# Reading a nanobody's interface with a TipAS domain

The starting design was a nanobody (VHH) lying against helices of a TipAS antibiotic-recognition domain-containing protein. All structures and binding effects described here were computed, and none was measured in an experiment.

Target sequence: MTDDEIREALRLDFEQTADWRRSKAAEYPEDSRNLEAAALLDKLAASVETVAPALLDAYGSLRDDYMDSEQHSEMFRQIGFHSWPETAEDFVKACIADRAMGA

Starting nanobody: QVQLQESGGGLVQPGGSLRLSCAASGRTSNTILMSWFRQAPGKEREFVAVALVKSDYAFYADSVQGRFTVSRDDAKNTVYLQMNSLKPEDTAVYYCAISVKESPRYRYSYWGQGTQVTVSS

The predicted pose of the binder on its target:
């Protein structure tokens, strides 16, 4: 995949997760955490352009089996806890470290 | 198959320095990550540092940023961790790991057996 294709896939993943969080907010309107996570996910989608090319290349190299993994899905579910992550680049770094630890 | 051998651990006073080495042998041509992790007694293993093989890019856990540096000697298939300004909380068994692409669907991390680093007065 090219860097542009990796950025677009990551942007779409953030946007789809944000949409899922908004649907959960509609189901559980008293819980503000879903809308807070959705807002963060929108900011992450906007920041994918800032991810360093070397990090995108490493992330893209891991995607073939990592994208379908429960580890990767759990990373997305953690978005919003303690305002983590601050940027898409921080998220990508966390995914790389997570994959490196997993066998 | 890849075999990893860590060395360079030991006892050091706070503020001191150590350099860990991790020599890799076997089929290393498809390596994508060279990483360091650590595990203190009673705690979960945690990420320390990673070098991206295709570039000069490396990144670190917040707790070691600015004090630790990862580097590579590709001719020796060796990754290093330079640890400066060591603190008692850096005490742990340090593991090196490399991540390789074995097939389109499967990636593996290979681990060394670890080297003990103790930072104590």
């Amino acid at each position: 995949m090219t860097d542009d294709e990796i950025r677009e896939a990551l942007r779409l993943d953030f946007e789809q997760t944000a949409d899922w969080r908004r649907s959960k907010a509609a189901e559980y309107p008293e819980d503000s955490r879903n809308l807070e996570a959705a807002a963060l996910l929108d900011k992450l989608a906007a920041s994918v352009e800032t991810v360093a090319p070397a990090l995108l290349d490493a992330y893209g190299s891991l995607r073939d089996d990592y994208m379908d993994s429960e580890q990767h899905s759990e990373m997305f579910r953690q978005i919003g806890f303690h305002s983590w992550p601050e940027t898409a680049e921080d998220f990508v770094k966390a995914c790389i470290a997570d994959r490196a630890m997993g066998a | 198959q890849v075999q990893l051998q860590e060395s360079g651990g030991g006892l050091v006073q706070p503020g001191g320095s150590l350099r860990l080495s991790c020599a890799a042998s076997g089929r290393t041509s498809n390596t994508i990550l060279m990483s360091w992790f650590r595990q203190a007694p009673g705690k979960e293993r945690e990420f320390v540092a990673v070098a991206l093989v295709k570039s000069d890019y490396a990144f670190y856990a917040d707790s070691v940023q600015g004090r630790f540096t990862v580097s590579r000697d590709d001719a020796k298939n060796t990754v290093y961790l330079q640890m400066n300004s060591l603190k008692p909380e850096d005490t742990a068994v340090y593991y090196c790991a490399i991540s390789v692409k074995e097939s389109p669907r499967y990636r593996y991390s290979y681990w060394g057996q670890g080297t003990q680093v103790t930072v104590s007065s």

Residues are numbered sequentially along each chain, without an antibody numbering scheme.

The binder's CDR2 residues Leu52, Tyr57 and Phe59 gathered around target Leu55. Leu33 in CDR1 rested on target Ile96 and Ala100, while framework residues Phe37, Phe47 and Trp111 covered target Ala97, Ala100 and Met101. In CDR3, Arg107 formed a salt bridge with target Asp65, and Ser109 hydrogen-bonded to the backbone of target Ala100.

Each round mutated the parent, meaning the best binder so far. Mutations were carried forward only when the variant outranked that parent.

## The contacts around target Ile96 and Ala100

Round 1 changed Phe59 to Trp and Ser109 to Thr, which was predicted to weaken binding. The tryptophan met the same target residues as before: Leu55, Lys93 and Ile96. The threonine gave up the hydrogen bond to target Ala100 and leaned on Ala103, while binder Leu33 lost its packing. Either larger side chain could have disturbed the fit.

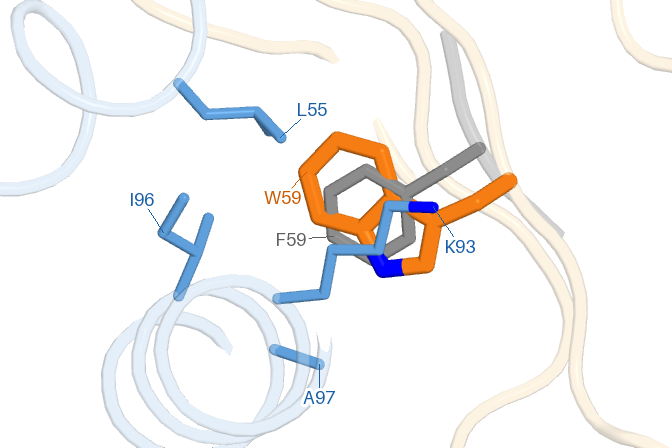
Phe59 to Trp beside target Leu55, Lys93, Ile96 and Ala97, with the old side chain gray, the new one orange and target residues blue. The close-ups each come from a single predicted structure, whose polar contacts are dashed; the text follows the consensus of the predictions, so the two can differ.

In round 2, Leu33 to Ile and Ser35 to His left predicted affinity about the same. Within CDR1, the isoleucine kept target Ile96 but released Ala100, which the histidine now covered. Binder Trp111 reached target Ala103 and Ser109 lost its hydrogen bond, so gains and losses may have cancelled.

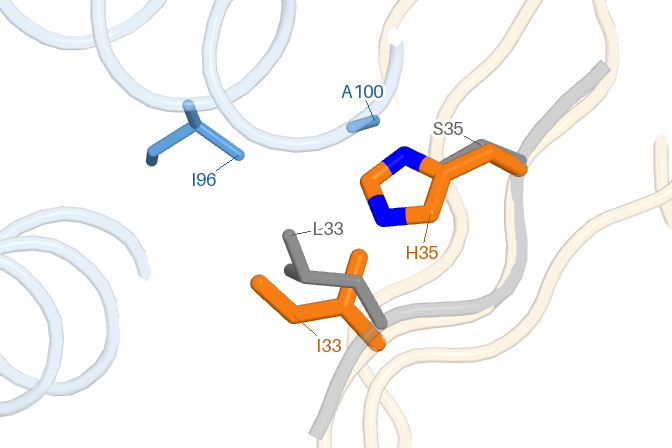
Leu33 to Ile and Ser35 to His, with target Ile96 and Ala100.

Round 3 paired Ser35 to Asp with Leu52 to Phe, and the variant was far less likely to bind, by the model. It had no reliable pose. A charge near target Ala100 could be costly to bury, and a ring might not fit where leucine had met target Ala54, Leu55 and Ala58.

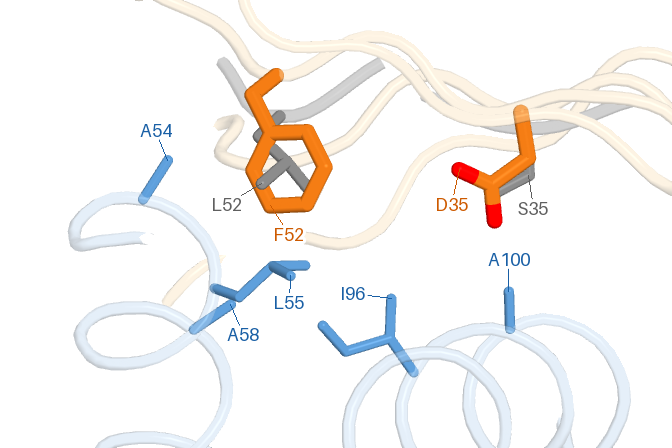
Leu52 to Phe and Ser35 to Asp, among target Ala54, Leu55, Ala58, Ile96 and Ala100.

With Ser55 to Asp and Phe59 to Leu, round 4 was predicted to bind much more weakly, and its placement was uncertain. The CDR2 serine had only grazed target Ala54, whereas the phenylalanine had spanned target Leu55 and Ile96. Either the missing ring or a negative charge near target Asp57 might have been responsible.

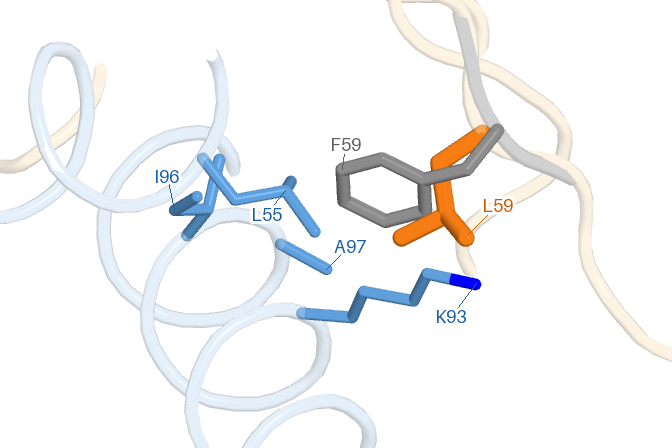
Phe59 to Leu, laid onto the parent's pose near target Leu55, Lys93, Ile96 and Ala97.

Round 5 made one mutation, Ser109 to Asp, and predicted affinity was far lower. No trustworthy complex emerged. Serine's hydroxyl can donate a hydrogen bond to a backbone carbonyl such as that of target Ala100. A charged aspartate cannot, and probably faced that oxygen unfavorably.

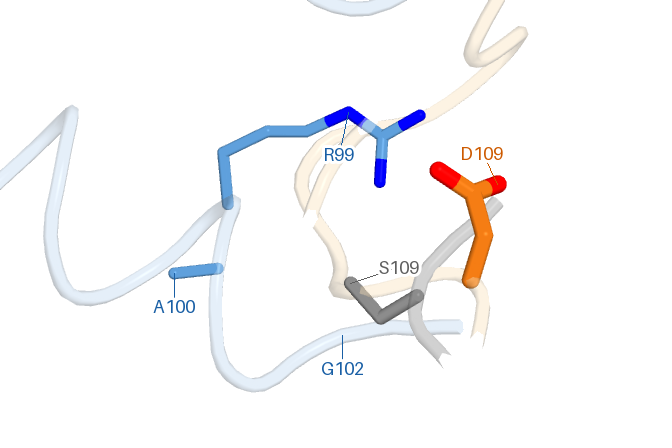
Ser109 to Asp, overlaid on the parent's pose with target Arg99, Ala100 and Gly102.

## Binder position 57 and the surface near target Leu55

Round 6 combined Leu52 to Asn with Tyr57 to Val and was predicted to bind far worse. Both original residues had lain on target Ala54 and Leu55, with the tyrosine also reaching Ala52 and Lys93. Making one polar and the other small plausibly stripped cover from this patch, and the model found no convincing pose.

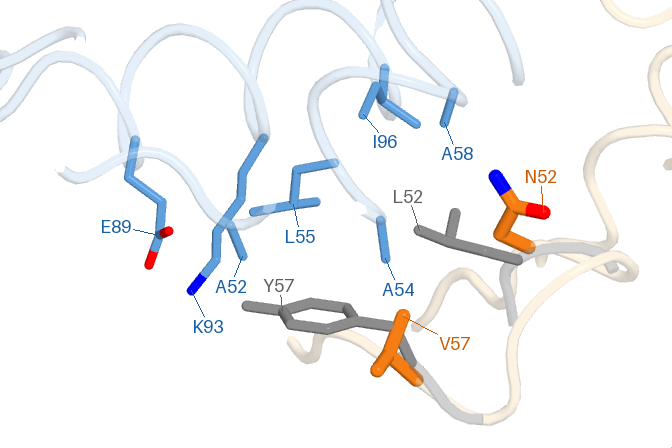
Tyr57 to Val and Leu52 to Asn, laid onto the parent's pose around target Ala52, Ala54, Leu55, Ala58 and Lys93.

Tyr57 to Asn and Ser99 to Gly, in round 7, were predicted to weaken binding greatly, leaving the pose unresolved. Asparagine offered little of the ring's nonpolar surface. Binder Ser99 had scarcely met target Ala100, although glycine there could have loosened CDR3.

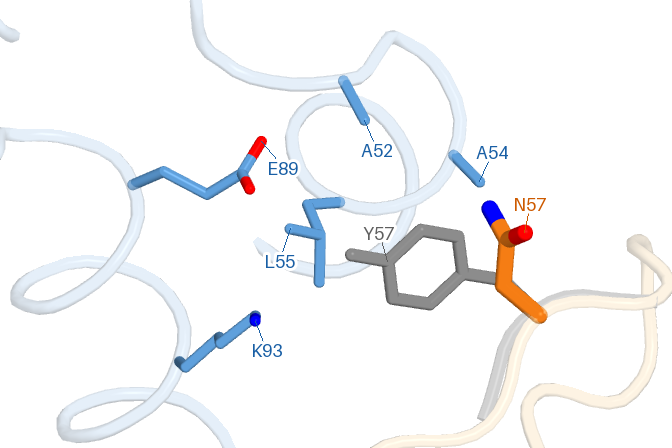
Tyr57 to Asn, placed on the parent's pose beside target Ala52, Ala54, Leu55 and Lys93.

Round 8 tried Tyr57 to Gln with Ser99 to Ala, and predicted affinity was much lower. Again the nanobody could not be placed reliably. Glutamine reaches further than asparagine and alanine is less flexible than glycine, so suspicion fell on the shared loss of tyrosine, without isolating it.

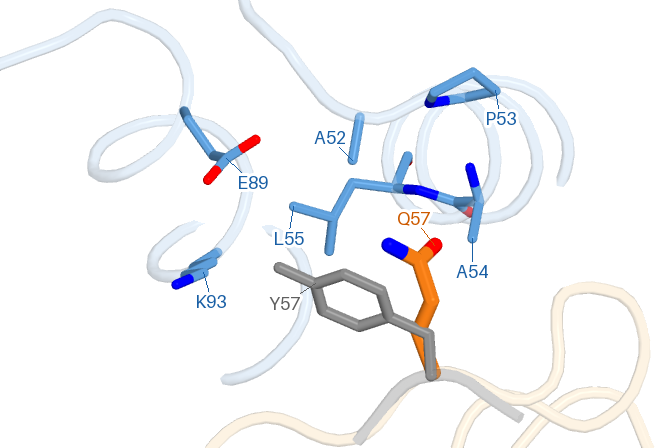
Tyr57 to Gln, superposed on the parent's pose with target Ala52, Pro53, Ala54, Leu55 and Lys93.

In round 9, Leu33 to Phe and Tyr57 to His made binding far less likely, by the model. Histidine kept a ring near target Leu55, though a smaller, more polar one, and phenylalanine added bulk where leucine had met target Ile96 and Ala100. Their effects could not be separated, and no dependable pose was found.

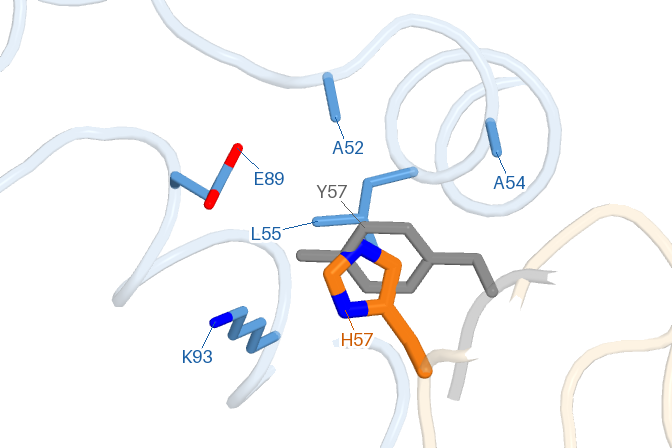
Tyr57 to His, with target Ala52, Ala54, Leu55, Glu89 and Lys93.

Round 10 changed only Tyr57 to Leu, and the design was predicted to bind far more weakly. It too lacked a credible pose, so hydrophobicity alone seemed insufficient. Tyrosine's broad face and long reach probably mattered for spanning target Ala52, Ala54, Leu55 and Lys93.

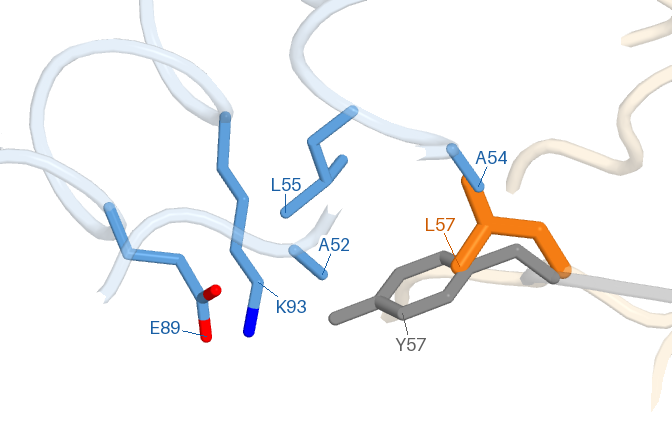
Tyr57 to Leu, laid onto the parent's pose by target Ala52, Ala54, Leu55 and Lys93.

## Binder position 59 and the CDR3 flank

Round 11 introduced Phe59 to Gln and Tyr106 to His, and predicted affinity was lower. The nanobody shifted: glutamine lay on target Ala97 instead of Leu55, Lys93 and Ile96, binder Leu33 lost its contacts, and the framework rings repacked. Position 106 stayed marginal, brushing target Arg99 instead of Asp65, which suggested that the lost ring at 59 mattered more.

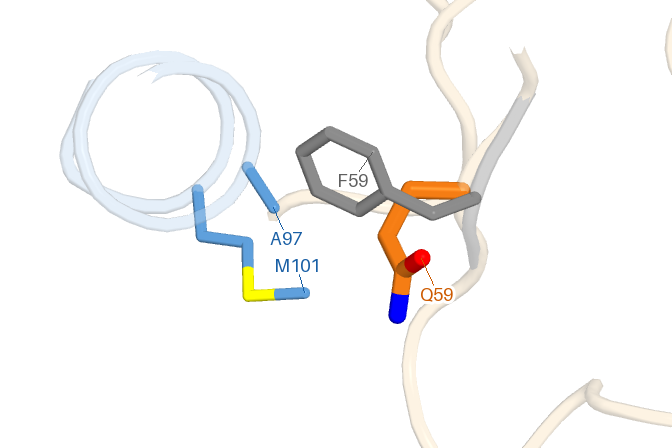
Phe59 to Gln near target Ala97 and Met101, with the old binder laid onto the new pose.

For round 12, Leu33 to Ala with Arg107 to Ile, predicted binding was essentially unchanged. Alanine made no consistent target contact. Isoleucine lost the salt bridge but still rested on target Leu62, and its backbone hydrogen-bonded to target Asp65 and Arg99. The salt bridge therefore looked dispensable in this pairing, though the contacts did not explain why the losses cost so little.

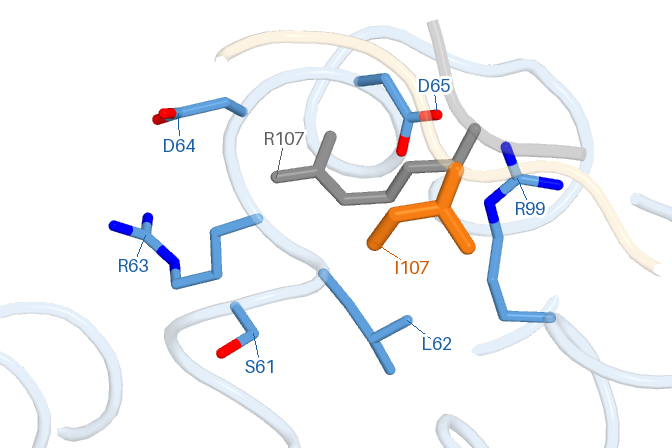
Arg107 to Ile, with target Ser61, Leu62, Asp65 and Arg99.

Tyr57 to Ser and Phe59 to Leu came together in round 13, which was predicted to bind much worse. No firm pose remained. Both rings that had covered target Leu55 and Lys93 were gone, and the smaller replacements probably left that surface poorly filled.

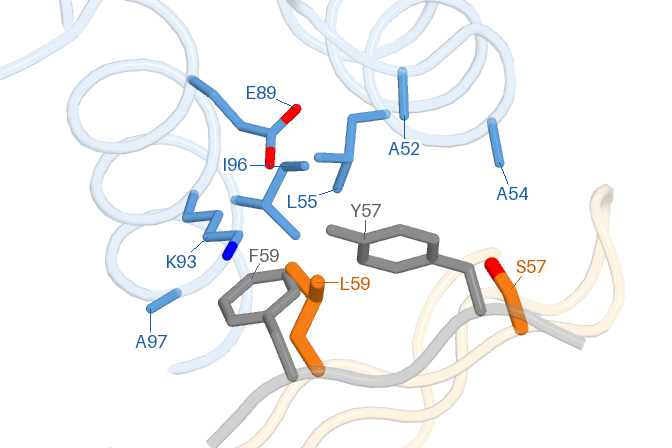
Phe59 to Leu and Tyr57 to Ser, around target Ala54, Leu55, Lys93 and Ile96.

Round 14 tested Phe59 to Ile alone, and this was predicted to weaken binding sharply, with no reliable placement. Isoleucine is hydrophobic, but it is shorter and branches near the backbone. It presumably could not reproduce the flat ring's fit against target Leu55, Lys93 and Ile96.

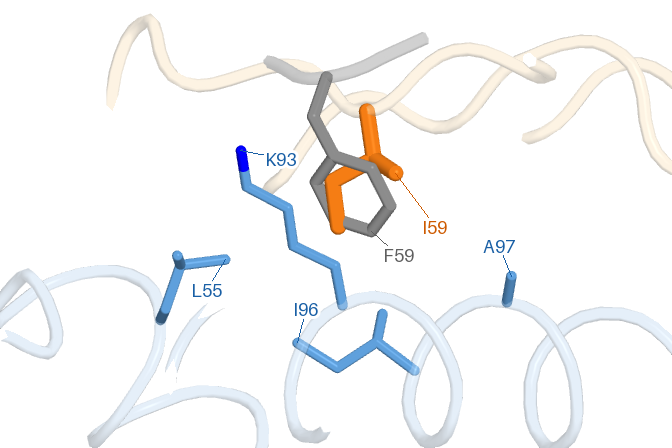
Phe59 to Ile, with target Leu55, Lys93, Ile96 and Ala97.

## The CDR2 tip and the neighboring nonpolar patch

Round 15 changed Ser55 to Arg and Tyr106 to Ile, and the variant was predicted to bind more tightly. Where serine had hardly reached target Ala54, arginine lay against it and formed salt bridges with target Asp3 and Asp57. Binder Lys54 also paired with Asp57, while Ile106 only skimmed target Tyr66. Charge complementarity was the likelier explanation, although neither mutation was tested alone. Both passed into the new parent.

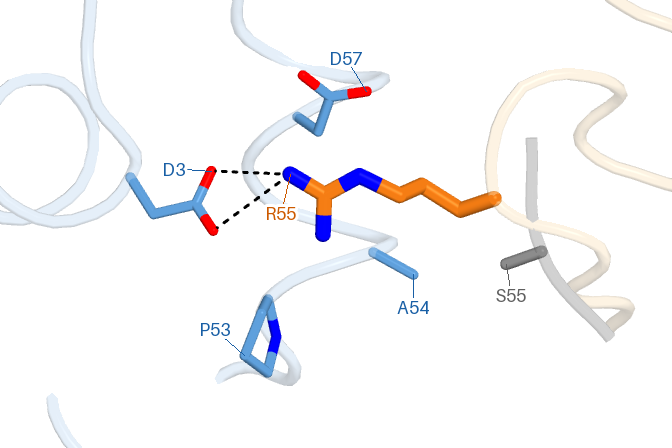
Ser55 to Arg, with target Asp3, Pro53, Ala54 and Asp57.

In round 16, Arg55 to Tyr and Ser99 to Gly gave far lower predicted affinity. Tyrosine still lay on target Ala54 and Asp57 but could not form the salt bridges. Glycine lost serine's faint contacts, CDR3 repacked, and binder Leu33 slipped off target Ala100. Lost charge pairing and a looser loop could each have contributed.

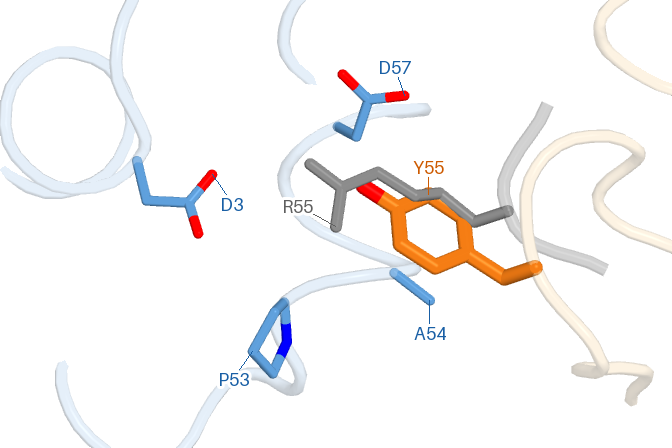
Arg55 to Tyr, with target Asp3, Pro53, Ala54 and Asp57.

Round 17 made Leu33 to Phe by itself, which was predicted to strengthen binding, and this variant became the parent. The ring met target Leu62, Ile96 and Ala100, just as leucine had in the previous parent, and may have filled the space more fully. Binder Arg107 traded packing on Leu62 for hydrogen bonds to target Ser61. In hindsight, histidine was the likelier problem in round 9, though the parents differed.

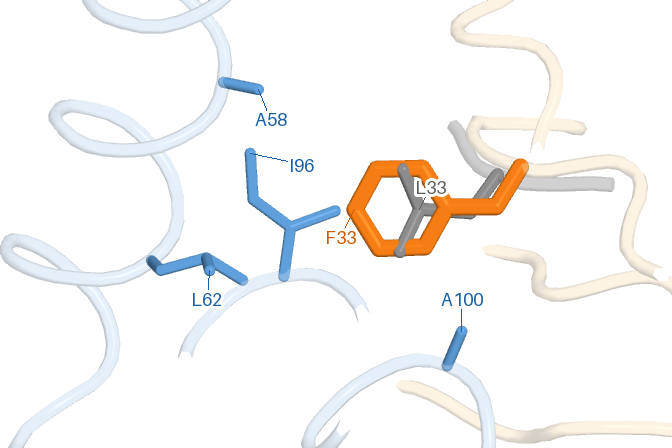
Leu33 to Phe, among target Ala58, Leu62, Ile96 and Ala100.

Round 18 changed Phe59 to Tyr, and the design was predicted to bind worse. The ring kept its packing and gained a hydrogen bond to the backbone of target Lys93, while binder Arg107 stopped packing against target Asp65. The contacts did not clearly explain the decline, but the new bond may not have repaid the cost of taking a hydroxyl out of water.

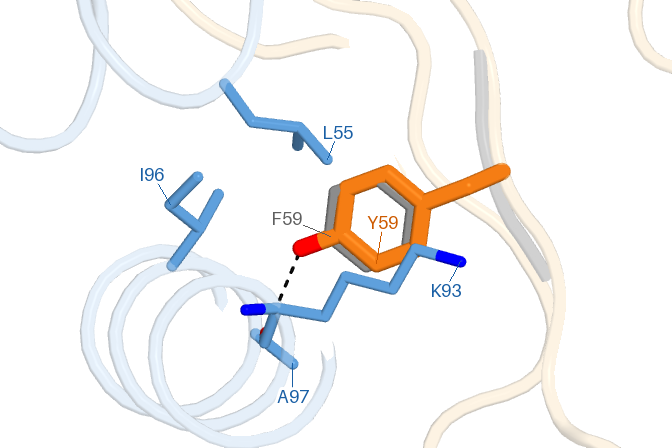
Phe59 to Tyr, with target Leu55, Lys93, Ile96 and Ala97.

## The resulting complex

The best design came from round 17 and carried Leu33 to Phe, Ser55 to Arg and Tyr106 to Ile. It was predicted to bind far better than the starting nanobody, and its interface was modelled with confidence.

Final nanobody: QVQLQESGGGLVQPGGSLRLSCAASGRTSNTIFMSWFRQAPGKEREFVAVALVKRDYAFYADSVQGRFTVSRDDAKNTVYLQMNSLKPEDTAVYYCAISVKESPRIRYSYWGQGTQVTVSS

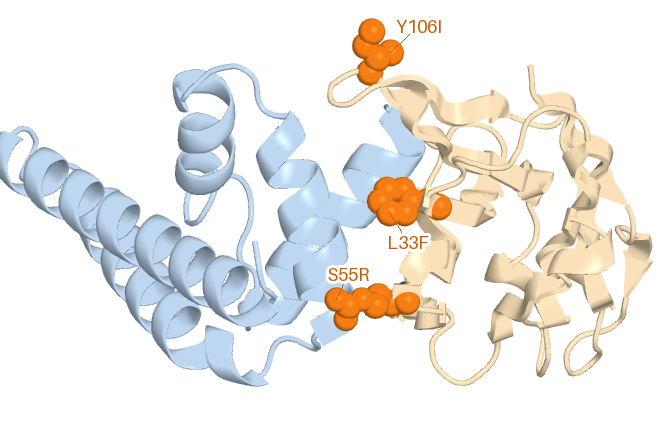
The whole final complex, with the target pale blue, the binder pale orange and side chains that differ from the start as orange spheres.

## What this target wants from a binder

The predictions favored aromatic cover over the target's nonpolar surface: binder Tyr57 on Ala52, Ala54 and Leu55, Phe59 on Leu55, Lys93 and Ile96, and Phe33 on Leu62, Ile96 and Ala100. Every variant that replaced Tyr57 or Phe59 had lower predicted affinity, while position 33 was more tolerant. Binder Leu52 and the unmutated framework residues Phe37, Phe47 and Trp111 completed the packing.

At the edges, the model favored positive charge at binder positions 54 and 55, facing the acidic patch of target Asp3 and Asp57, and a small hydrogen-bond donor at 109. Binder Arg107 bonded to target Ser61 and Asp65 but appeared replaceable.

The predictions argued against aliphatic or small polar replacements at 57 and 59, an added hydroxyl at 59, and aspartate at 109. Aspartate at 35 or 55, replacements for Leu52 and glycine at 99 were also suspect, though each was seen only alongside another mutation.